The starting design was a 65-residue minibinder of two helices joined by a short loop, modelled against branched-chain-amino-acid aminotransferase.

Target sequence: MATMDKVFSGYNERKVILDKKDNPFADGVAFIDGELVPLANARIPLLDEGFLHSDLTYDVPSVWDGRFFRLDDHFNRLEASCIKMRLKIPLPREEVKRTLLEMLAKSGIRDAFVELIVTRGMKGVRGNKPEDLLNNTLYLIVMP

Starting binder sequence: ELTKEELLEGKSILKARLRYLEEQMEKTPESDQETYEFYFDTYMFLRRVLDFVKIELKAIEEAEQ

In silico complex, binder last:
């Protein structure tokens, strides 16, 4: 309790200084290569087969007042599409959900469209080894 | 002035509380959006406090090098 009082007091002191800075995530967030980046700075490799040959599938849940609308239905549909294309979502569903919450919190966006994108992954590593299924790529986007 | 030990303790406490809030949001029925928004707003606030703690810890670790 005493520790948290000091933590909150420290946060409040720095909040005044930090509020003078723009939030770089305010206009959108992307999850790429395990990192959260501002949407304006998001880049993918040209040799990702999702871009190069449209070898991807995706689904677009929505967020209203901070709550995901039918999120499990969207995951079920995405997983079904992945099965048909012999793709796998490379993270557990609960971890993806947690990442999406972090993206909302970091941005402050409360009403959003979310892109759940699974691609085949990078050209030149796939096509001749069973490990290519294990190298599928997940991109997440949260945008107002 | 926060010490490294206090920041590490605060980080641990905040992570546990954020996990609790995630569980409460998942358990809040769709018919009770008001309760969901309370947990979500609290989650957003504590996530920002956690980010502050992480920034302060990074600064201390860099000064130790």
């Amino acid at each position: 309790m005493a520790t948290m009082d000091k933590v909150f007091s420290g946060y409040n002191e720095r909040k005044v200084i930090l509020d003078k800075k723009d939030n770089p995530f305010a206009d959108g967030v992307a999850f790429i290569d395990g990192e959260l980046v501002p949407l304006a700075n998001a880049r993918i490799p040209l040799l990702d087969e999702g871009f190069l040959h449209s070898d991807l599938t995706y689904d677009v849940p929505s967020v209203w007042d901070g709550r995901f609308f039918r999120l499990d239905d969207h995951f079920n549909r995405l997983e079904a599409s992945c099965i048909k294309m012999r793709l796998k979502i490379p993270l557990p569903r609960e971890e993806v959900k947690r990442t999406l919450l972090e993206m909302l919190a970091k941005s402050g966006i409360r009403d959003a469209f979310v892109e759940l994108i699974v691609t085949r992954g990078m050209k030149g590593v796939r096509g001749n080894k069973p490990e290519d299924l294990l190298n599928n790529t997940l991109y997440l986007i949260v945008m107002p | 002035e926060l010490t490294k030990e206090e920041l590490l303790e605060g980080k641990s406490i905040l992570k546990a509380r954020l996990r609790y809030l995630e569980e409460q949001m998942e358990k809040t029925p769709e018919s009770d959006q008001e309760t969901y928004e309370f947990y979500f707003d609290t989650y957003m606030f504590l996530r920002r406090v956690l980010d502050f703690v992480k920034i302060e810890l990074k600064a201390i670790e860099e000064a130790e090098q």

Structures and binding changes alike came from computation, and none was measured at the bench.

The binder lay across two helical stretches of the target. Its Phe45, Leu46, Val49 and Phe52, on helix 2, covered the patch around target Phe8 and Tyr11, while helix 1 reached the nearby Thr3, Met4 and Lys6. Binder Phe40, Tyr43, Met44 and Arg47 faced the target helix carrying Leu101, Leu104 and Ala105, and the binder's connecting loop met target Arg67. Each mutant was compared with the template, meaning the best design up to that point.

The first mutant was E22Y, and the predicted verdict was a loss. Glu22, on binder helix 1, had rested against target Arg98 and Leu101. Tyrosine adds bulk and removes a negative charge beside that arginine, either of which could have mattered, but the mutant had no reliable placement to inspect.

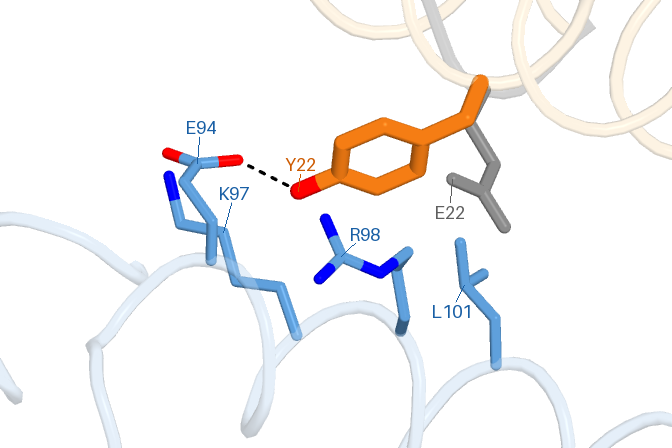
E22Y near target Lys97, Arg98 and Leu101, with the old side chain gray, the new one orange and target residues blue. Dashes in these pictures mark polar contacts in a single prediction; the text follows the consensus of the predictions, so the two can differ.

After R47F, the binder was predicted to hold the target far more tightly than the template did. Arg47, on helix 2, had lain against target Glu102 and Ala105, forming a salt bridge with the glutamate. Phenylalanine gave up the bridge but touched both residues and Lys106 too, suggesting that a ring suited the alanine and the nonpolar stems of its charged neighbours. Binder Phe40 also reached target Leu101, and binder Glu37 paired with target Arg110. This mutant became the template.

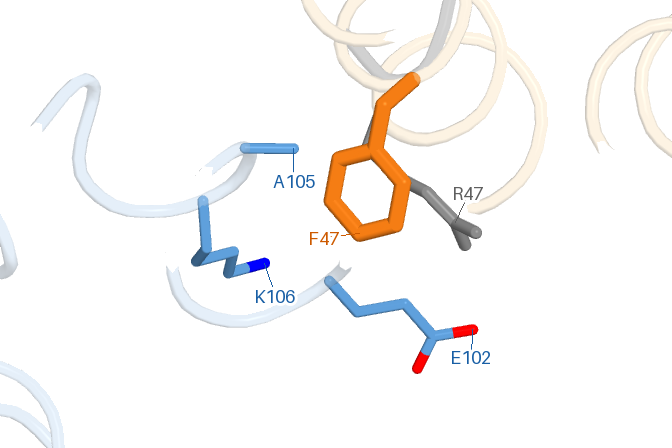
R47F with target Glu102, Ala105 and Lys106.

The binder bearing E30D performed like the template in the prediction. Glu30, in the binder's loop, had only grazed target Arg67, whereas the shorter aspartate formed a salt bridge with it. The new pair brought no evident benefit, and the template stayed.

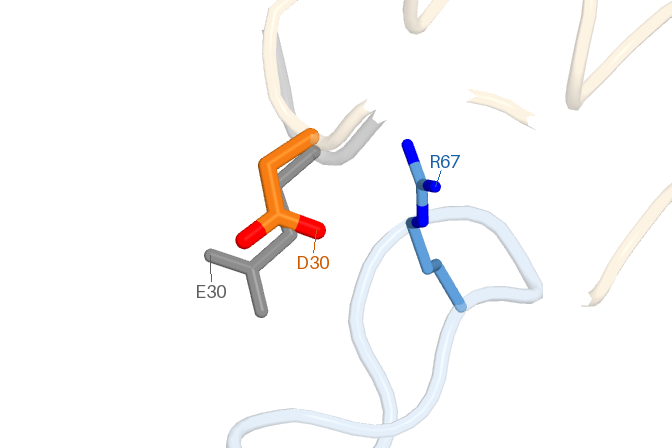
E30D with target Arg67.

Next came F47Q, which was predicted to hurt binding badly. Glutamine kept the contact with target Ala105 but lost Glu102 and Lys106. Since it is uncharged too, the advantage of Phe47 probably came from its broad nonpolar face more than from removing arginine's charge.

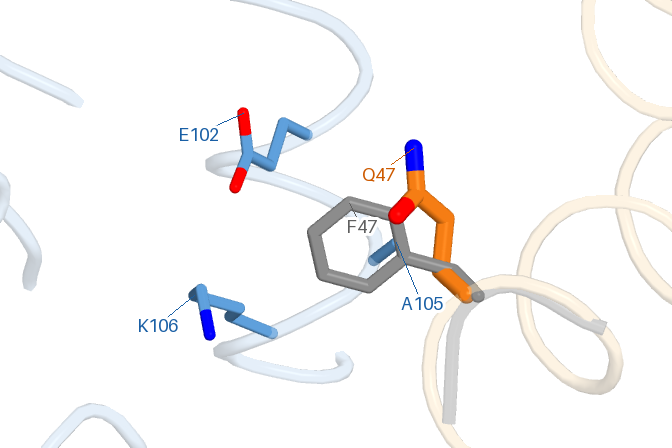
F47Q with target Glu102, Ala105 and Lys106.

Per the model, E22W/E26W/D51Q/F52L probably impaired recognition of the target severely. It removed the acids that had paired with target Arg98, Lys97 and Lys106, respectively, along with the ring lying on target Gly10, Tyr11 and Arg14. No dependable pose emerged, and the damage could not be assigned to one replacement.

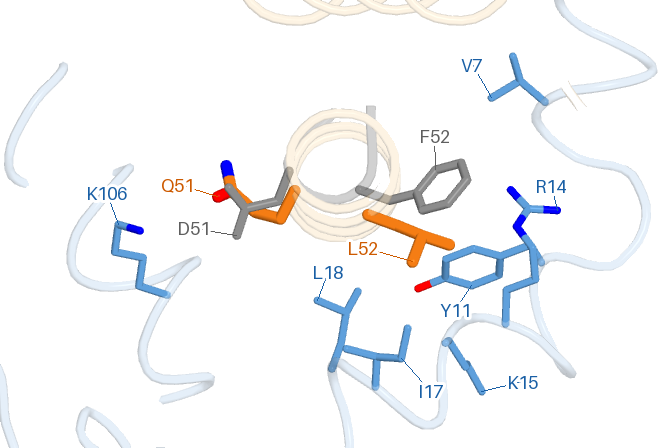
F52L and D51Q, with target residues including Tyr11, Arg14 and Lys106.

The modelled interaction of the T28W mutant lost strength against the template. Binder position 28, in the loop, hydrogen-bonded to target Arg67 through its backbone with either side chain, so the large indole added no contact of its own. Neighbouring contacts with Arg67 shifted, but did not clearly explain the loss.

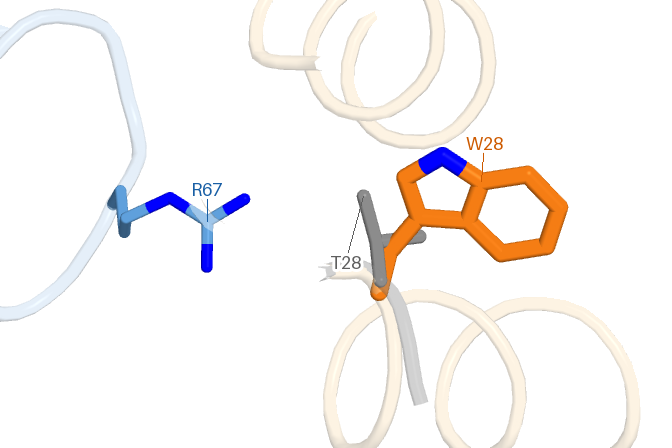
T28W with target Arg67.

For E1R/L14F/D32Y, the computed verdict was a loss. Binder Phe14 touched target Val7 and Phe8 as well as the Met4 that leucine had reached. However, binder Arg1 lacked the glutamate's backbone hydrogen bond to target Lys6, and Tyr32, like the aspartate, hardly met target Arg67. The bridge from binder Glu37 to target Arg110 also disappeared. Wider nonpolar contact at one position did not ensure a better design.

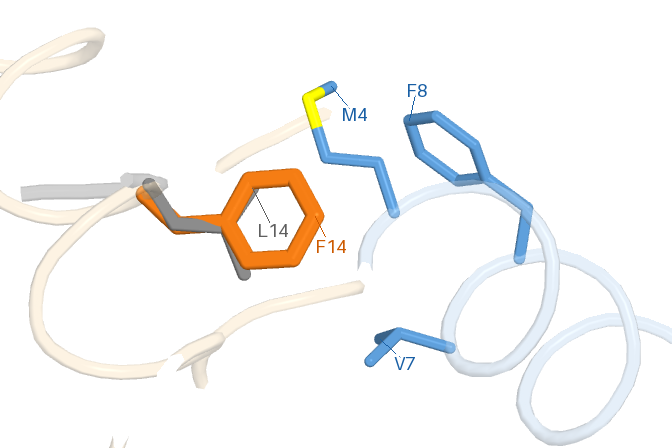
L14F with target Met4, Val7 and Phe8.

With R19S/D32N/F52W, the binder was expected to hold on about as tightly as the template. Serine removed a positive charge near target Arg98 but made no lasting contact, and binder position 32 stayed marginal. Trp52 kept the phenylalanine's contacts and added target Val7, so a larger ring seemed tolerable there. The template was retained.

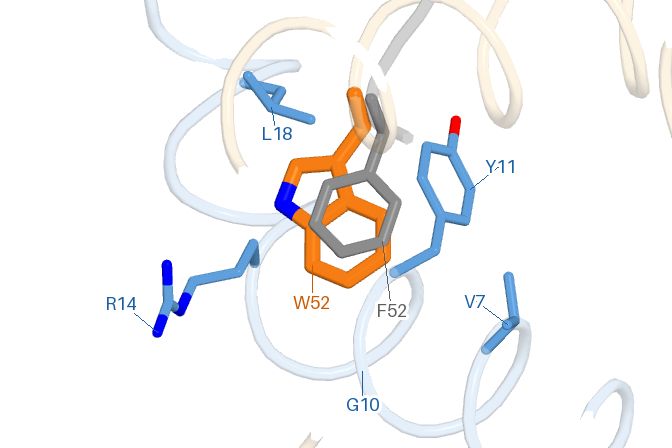
F52W with target Val7, Gly10, Tyr11 and Arg14.

The binder bearing R19E/F40V/D41E/V49L fell far below the template in the prediction and had no convincing pose. Binder Phe40 had spanned target Gly66, Leu101, Leu104 and Arg110, which valine would struggle to do. That was only one possible cause, since the mutant also reversed the charge near target Arg98, lengthened the acid paired with Arg110 and enlarged the residue against Phe8 and Tyr11.

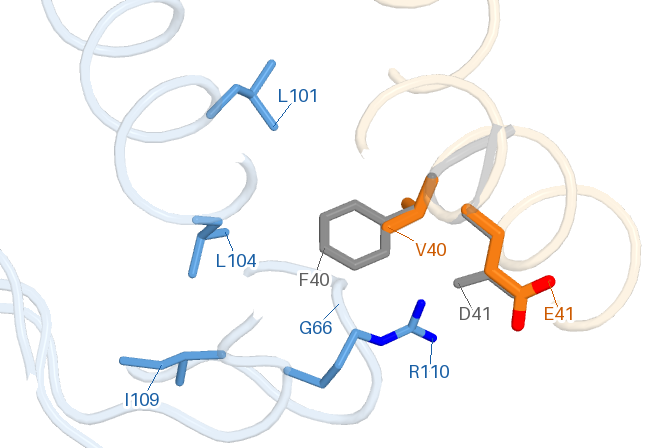
F40V and D41E, with target residues including Gly66, Leu101, Leu104 and Arg110.

Then came E23K/E30D/E37K, which was predicted to help binding. Binder position 23 had no steady target contact before or after. Asp30 made a salt bridge and a backbone hydrogen bond to target Arg67, although E30D alone had been neutral. Lys37 removed an acid close to target Asp65, but traded a bridge with Arg110 for a like-charge approach. The contacts did not single out a cause, and all three replacements entered the new template.

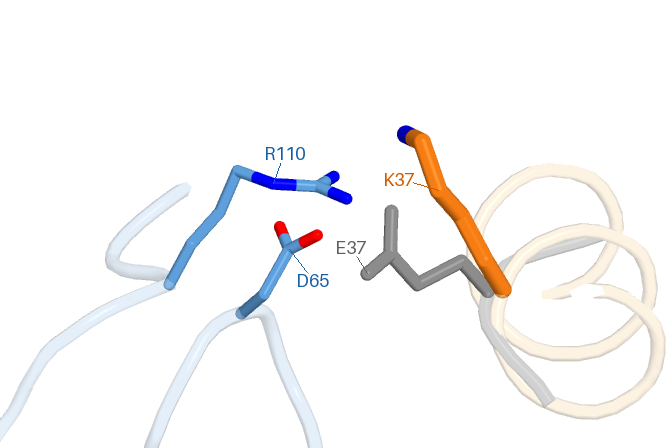
E37K with target Asp65 and Arg110.

According to the model, M25L/D30E/M44V probably left recognition intact. Binder Leu25 touched target Leu101 as methionine had, and Val44 kept target Ala105 while losing Gly108. Glu30 gave up the bonds to target Arg67, and binder Arg48 lost its polar links to target Tyr11 and Asp19. Those links appeared dispensable in this combination, and the template was unchanged.

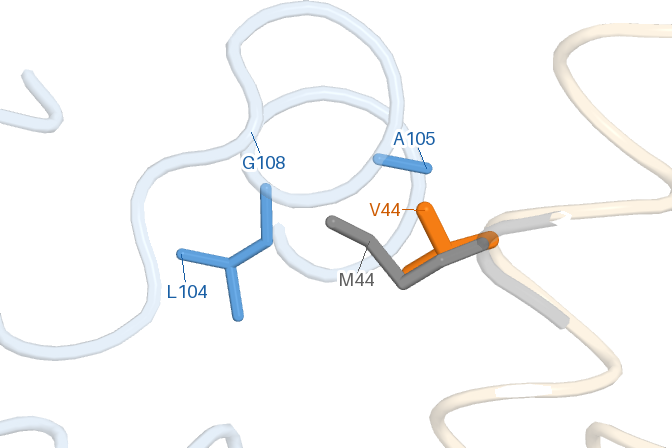
M44V with target Leu104, Ala105 and Gly108.

The interaction computed for E6F/D41S/F45T lost a great deal of strength, and the binder could not be placed with confidence. Its Glu6 and Asp41 had formed salt bridges with target Lys6 and Arg110, and its Phe45 had lain against target Phe8 and Tyr11. The replacements could supply neither the charges nor that aromatic packing, though their separate costs were unknown.

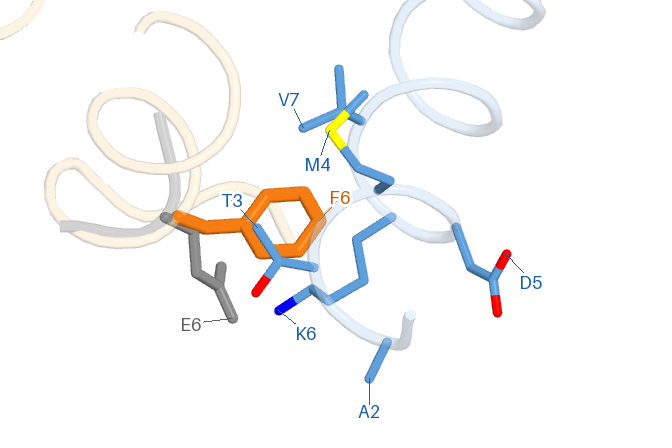
E6F laid onto the earlier design's pose, with target residues including Thr3, Lys6 and Val7.

The predicted verdict on D41Y was a loss. On binder helix 2, tyrosine exchanged the salt bridge to target Arg110 for packing against it and hydrogen bonds to both Arg110 and Asp65. Binder Lys37 gained a bridge to target Asp65, but Phe40 lost target Leu101. The new bonds apparently did not make up for the missing charge or the disturbed packing.

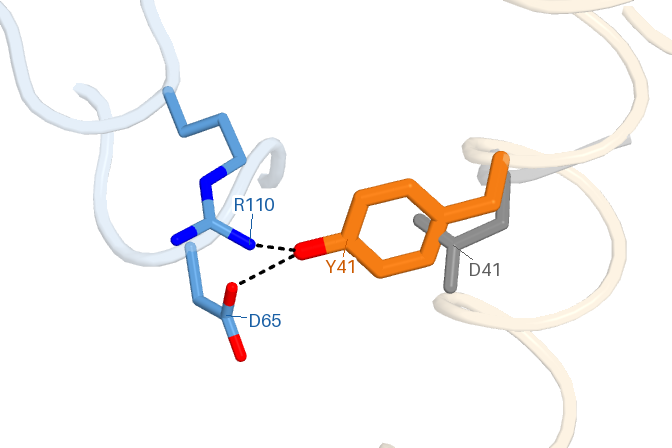
D41Y with target Asp65 and Arg110.

After E9L/P29S/E56N, the modelled grip on the target was far looser than the template's. Binder Leu9 still touched target Thr3 but could not keep the hydrogen bond, and Asn56 lost the glutamate's salt bridge to target Arg14. Ser29 preserved a backbone bond to target Arg67, yet binder Thr28 lost its own and Asp30 lost its bridge. Removing proline may have loosened the loop, but no replacement was tested separately.

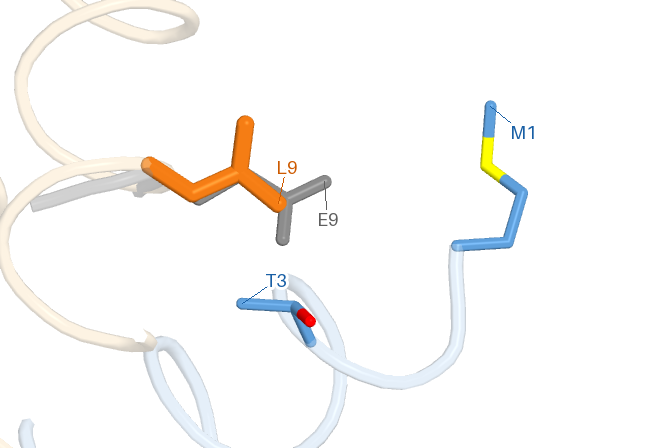
E9L with target Met1 and Thr3.

The binder bearing I13E was predicted to perform like the template, which was kept. Glutamate on helix 1 touched target Met4 just as isoleucine had, perhaps through its methylene groups, so this contact did not seem to require a hydrophobic residue.

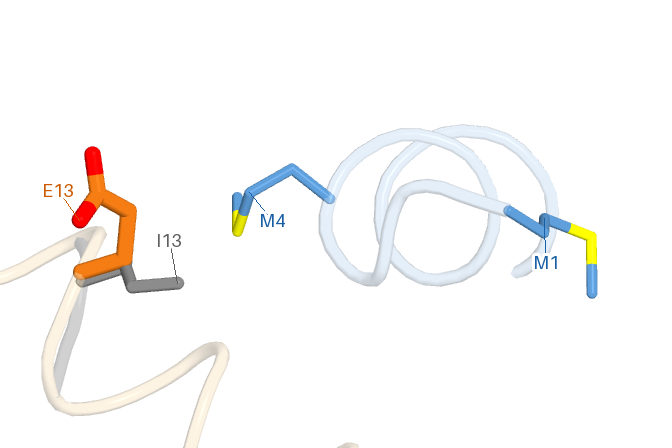
I13E with target Met1 and Met4.

M44V was next tried alone, and it made no real difference to predicted binding. The shorter side chain again kept target Ala105 and lost Gly108, implying that methionine's extra reach contributed little. The template stayed.

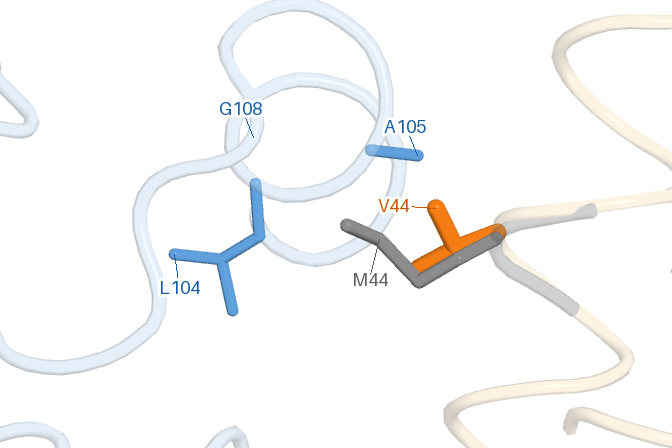
M44V with target Leu104, Ala105 and Gly108.

Per the model, G10F/E26F/D30N/F52V probably impaired recognition. Binder Phe10 added packing on target Met4 and Val7, while nearby binder Glu6 lost its hold on target Thr3 and Lys6. Phe26 lay against target Phe68 and Lys97 in place of a bridge to that lysine, and Asn30 scarcely met target Arg67. Val52 kept target Tyr11 and Arg14 but lost Gly10 and Leu18. Together, the lost charge pairs and smaller residue at 52 may have outweighed the new rings.

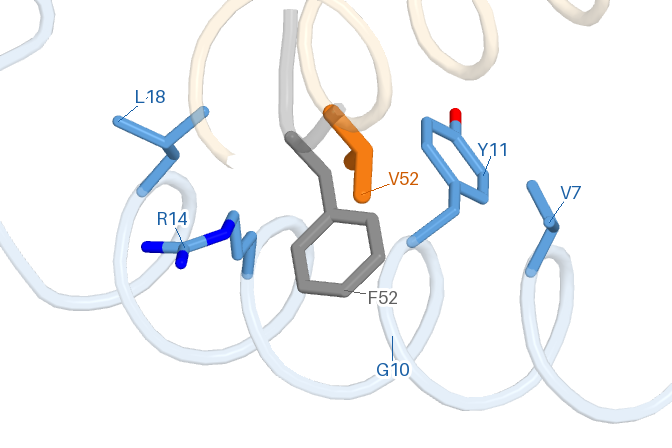
F52V with target Gly10, Tyr11, Arg14 and Leu18.

The predicted interaction of L14F/R19Q/K37N/Y43I was much weaker than the template's, with no trustworthy pose. The mutant removed positive charges near target Arg98 and Arg110, but also enlarged the residue on target Met4 and took away the ring covering target Leu101 and Ala105. Altered packing was a plausible cause, although neither L14F nor Y43I was isolated.

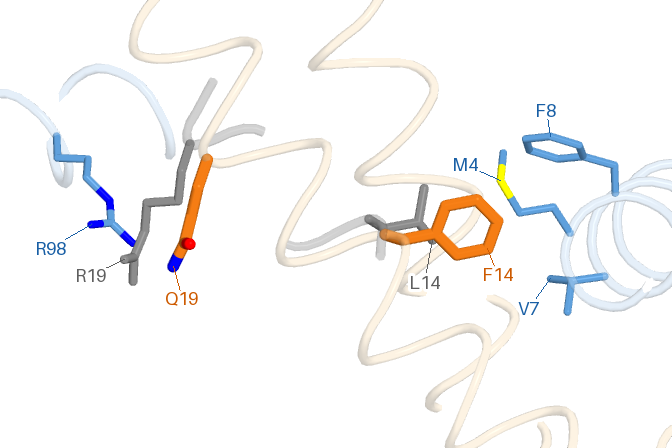
L14F and R19Q with target Met4, Val7, Phe8 and Arg98.

For L2M/I13E/M44V/A59E, the computed verdict was a gain. Binder Met2 touched target Lys6 and Val7 as leucine had, and Glu13 and Val44 kept target Met4 and Ala105, respectively. Glu59, on helix 2, formed a salt bridge with target Arg14 where alanine had made no steady contact. Since I13E and M44V had each been neutral, the bridge was an attractive explanation, but L2M or a combined effect could not be excluded. All four were carried forward.

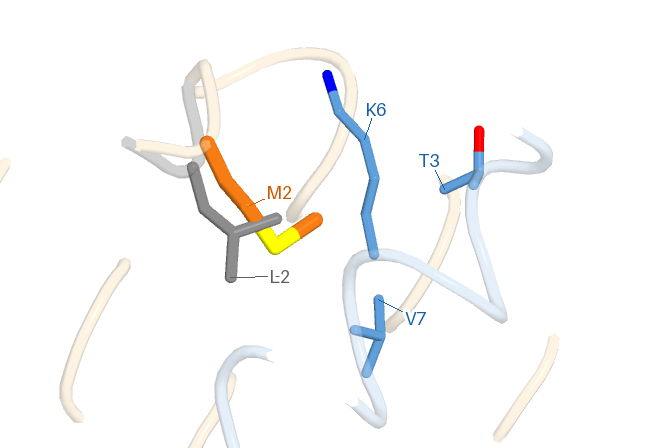
L2M with target Thr3, Lys6 and Val7.

That mutant was the best design overall. It carried L2M/I13E/E23K/E30D/E37K/M44V/R47F/A59E, had a confidently modelled interface and was predicted to bind far better than the start.

Final binder sequence: EMTKEELLEGKSELKARLRYLEKQMEKTPDSDQETYKFYFDTYVFLFRVLDFVKIELKEIEEAEQ

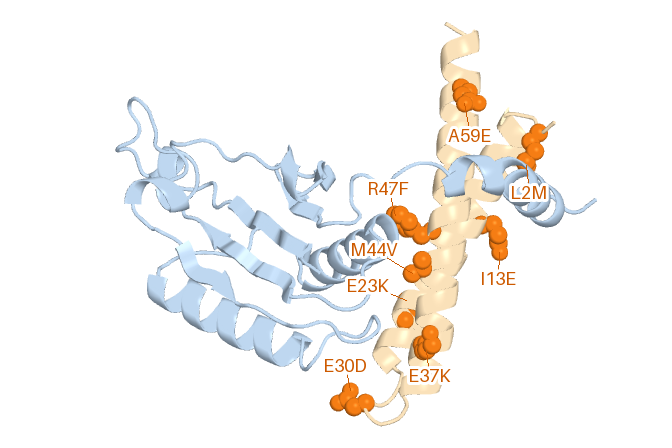
The final complex, with the target pale blue, the binder pale orange and side chains that differ from the start as orange spheres.

For this target, the predictions favored nonpolar coverage of both helical patches. The clearest preference was for phenylalanine over arginine or glutamine at binder position 47, against target Glu102, Ala105 and Lys106. Binder Phe40 and Tyr43 covered the adjoining surface around target Leu101, while Phe45, Leu46, Val49 and Phe52 covered the patch around target Phe8 and Tyr11. Mutants that shrank the rings at 40, 43, 45 or 52 all fared worse, though always with other replacements present. Positions 13 and 44 tolerated glutamate and valine, respectively.

Around that core, the favored designs placed acids opposite the target's basic residues: binder Glu6 with Lys6, Glu22 with Arg98, Glu26 with Lys97, Asp41 with Arg110, Asp51 with Lys106, and Glu56 and Glu59 with Arg14. Single replacements supported this only at 22 and 41, and the bridge from binder Asp30 to target Arg67 seemed optional. The predictions argued against tyrosine at binder positions 22 and 41, tryptophan at loop position 28, and judging a replacement by its added contacts alone.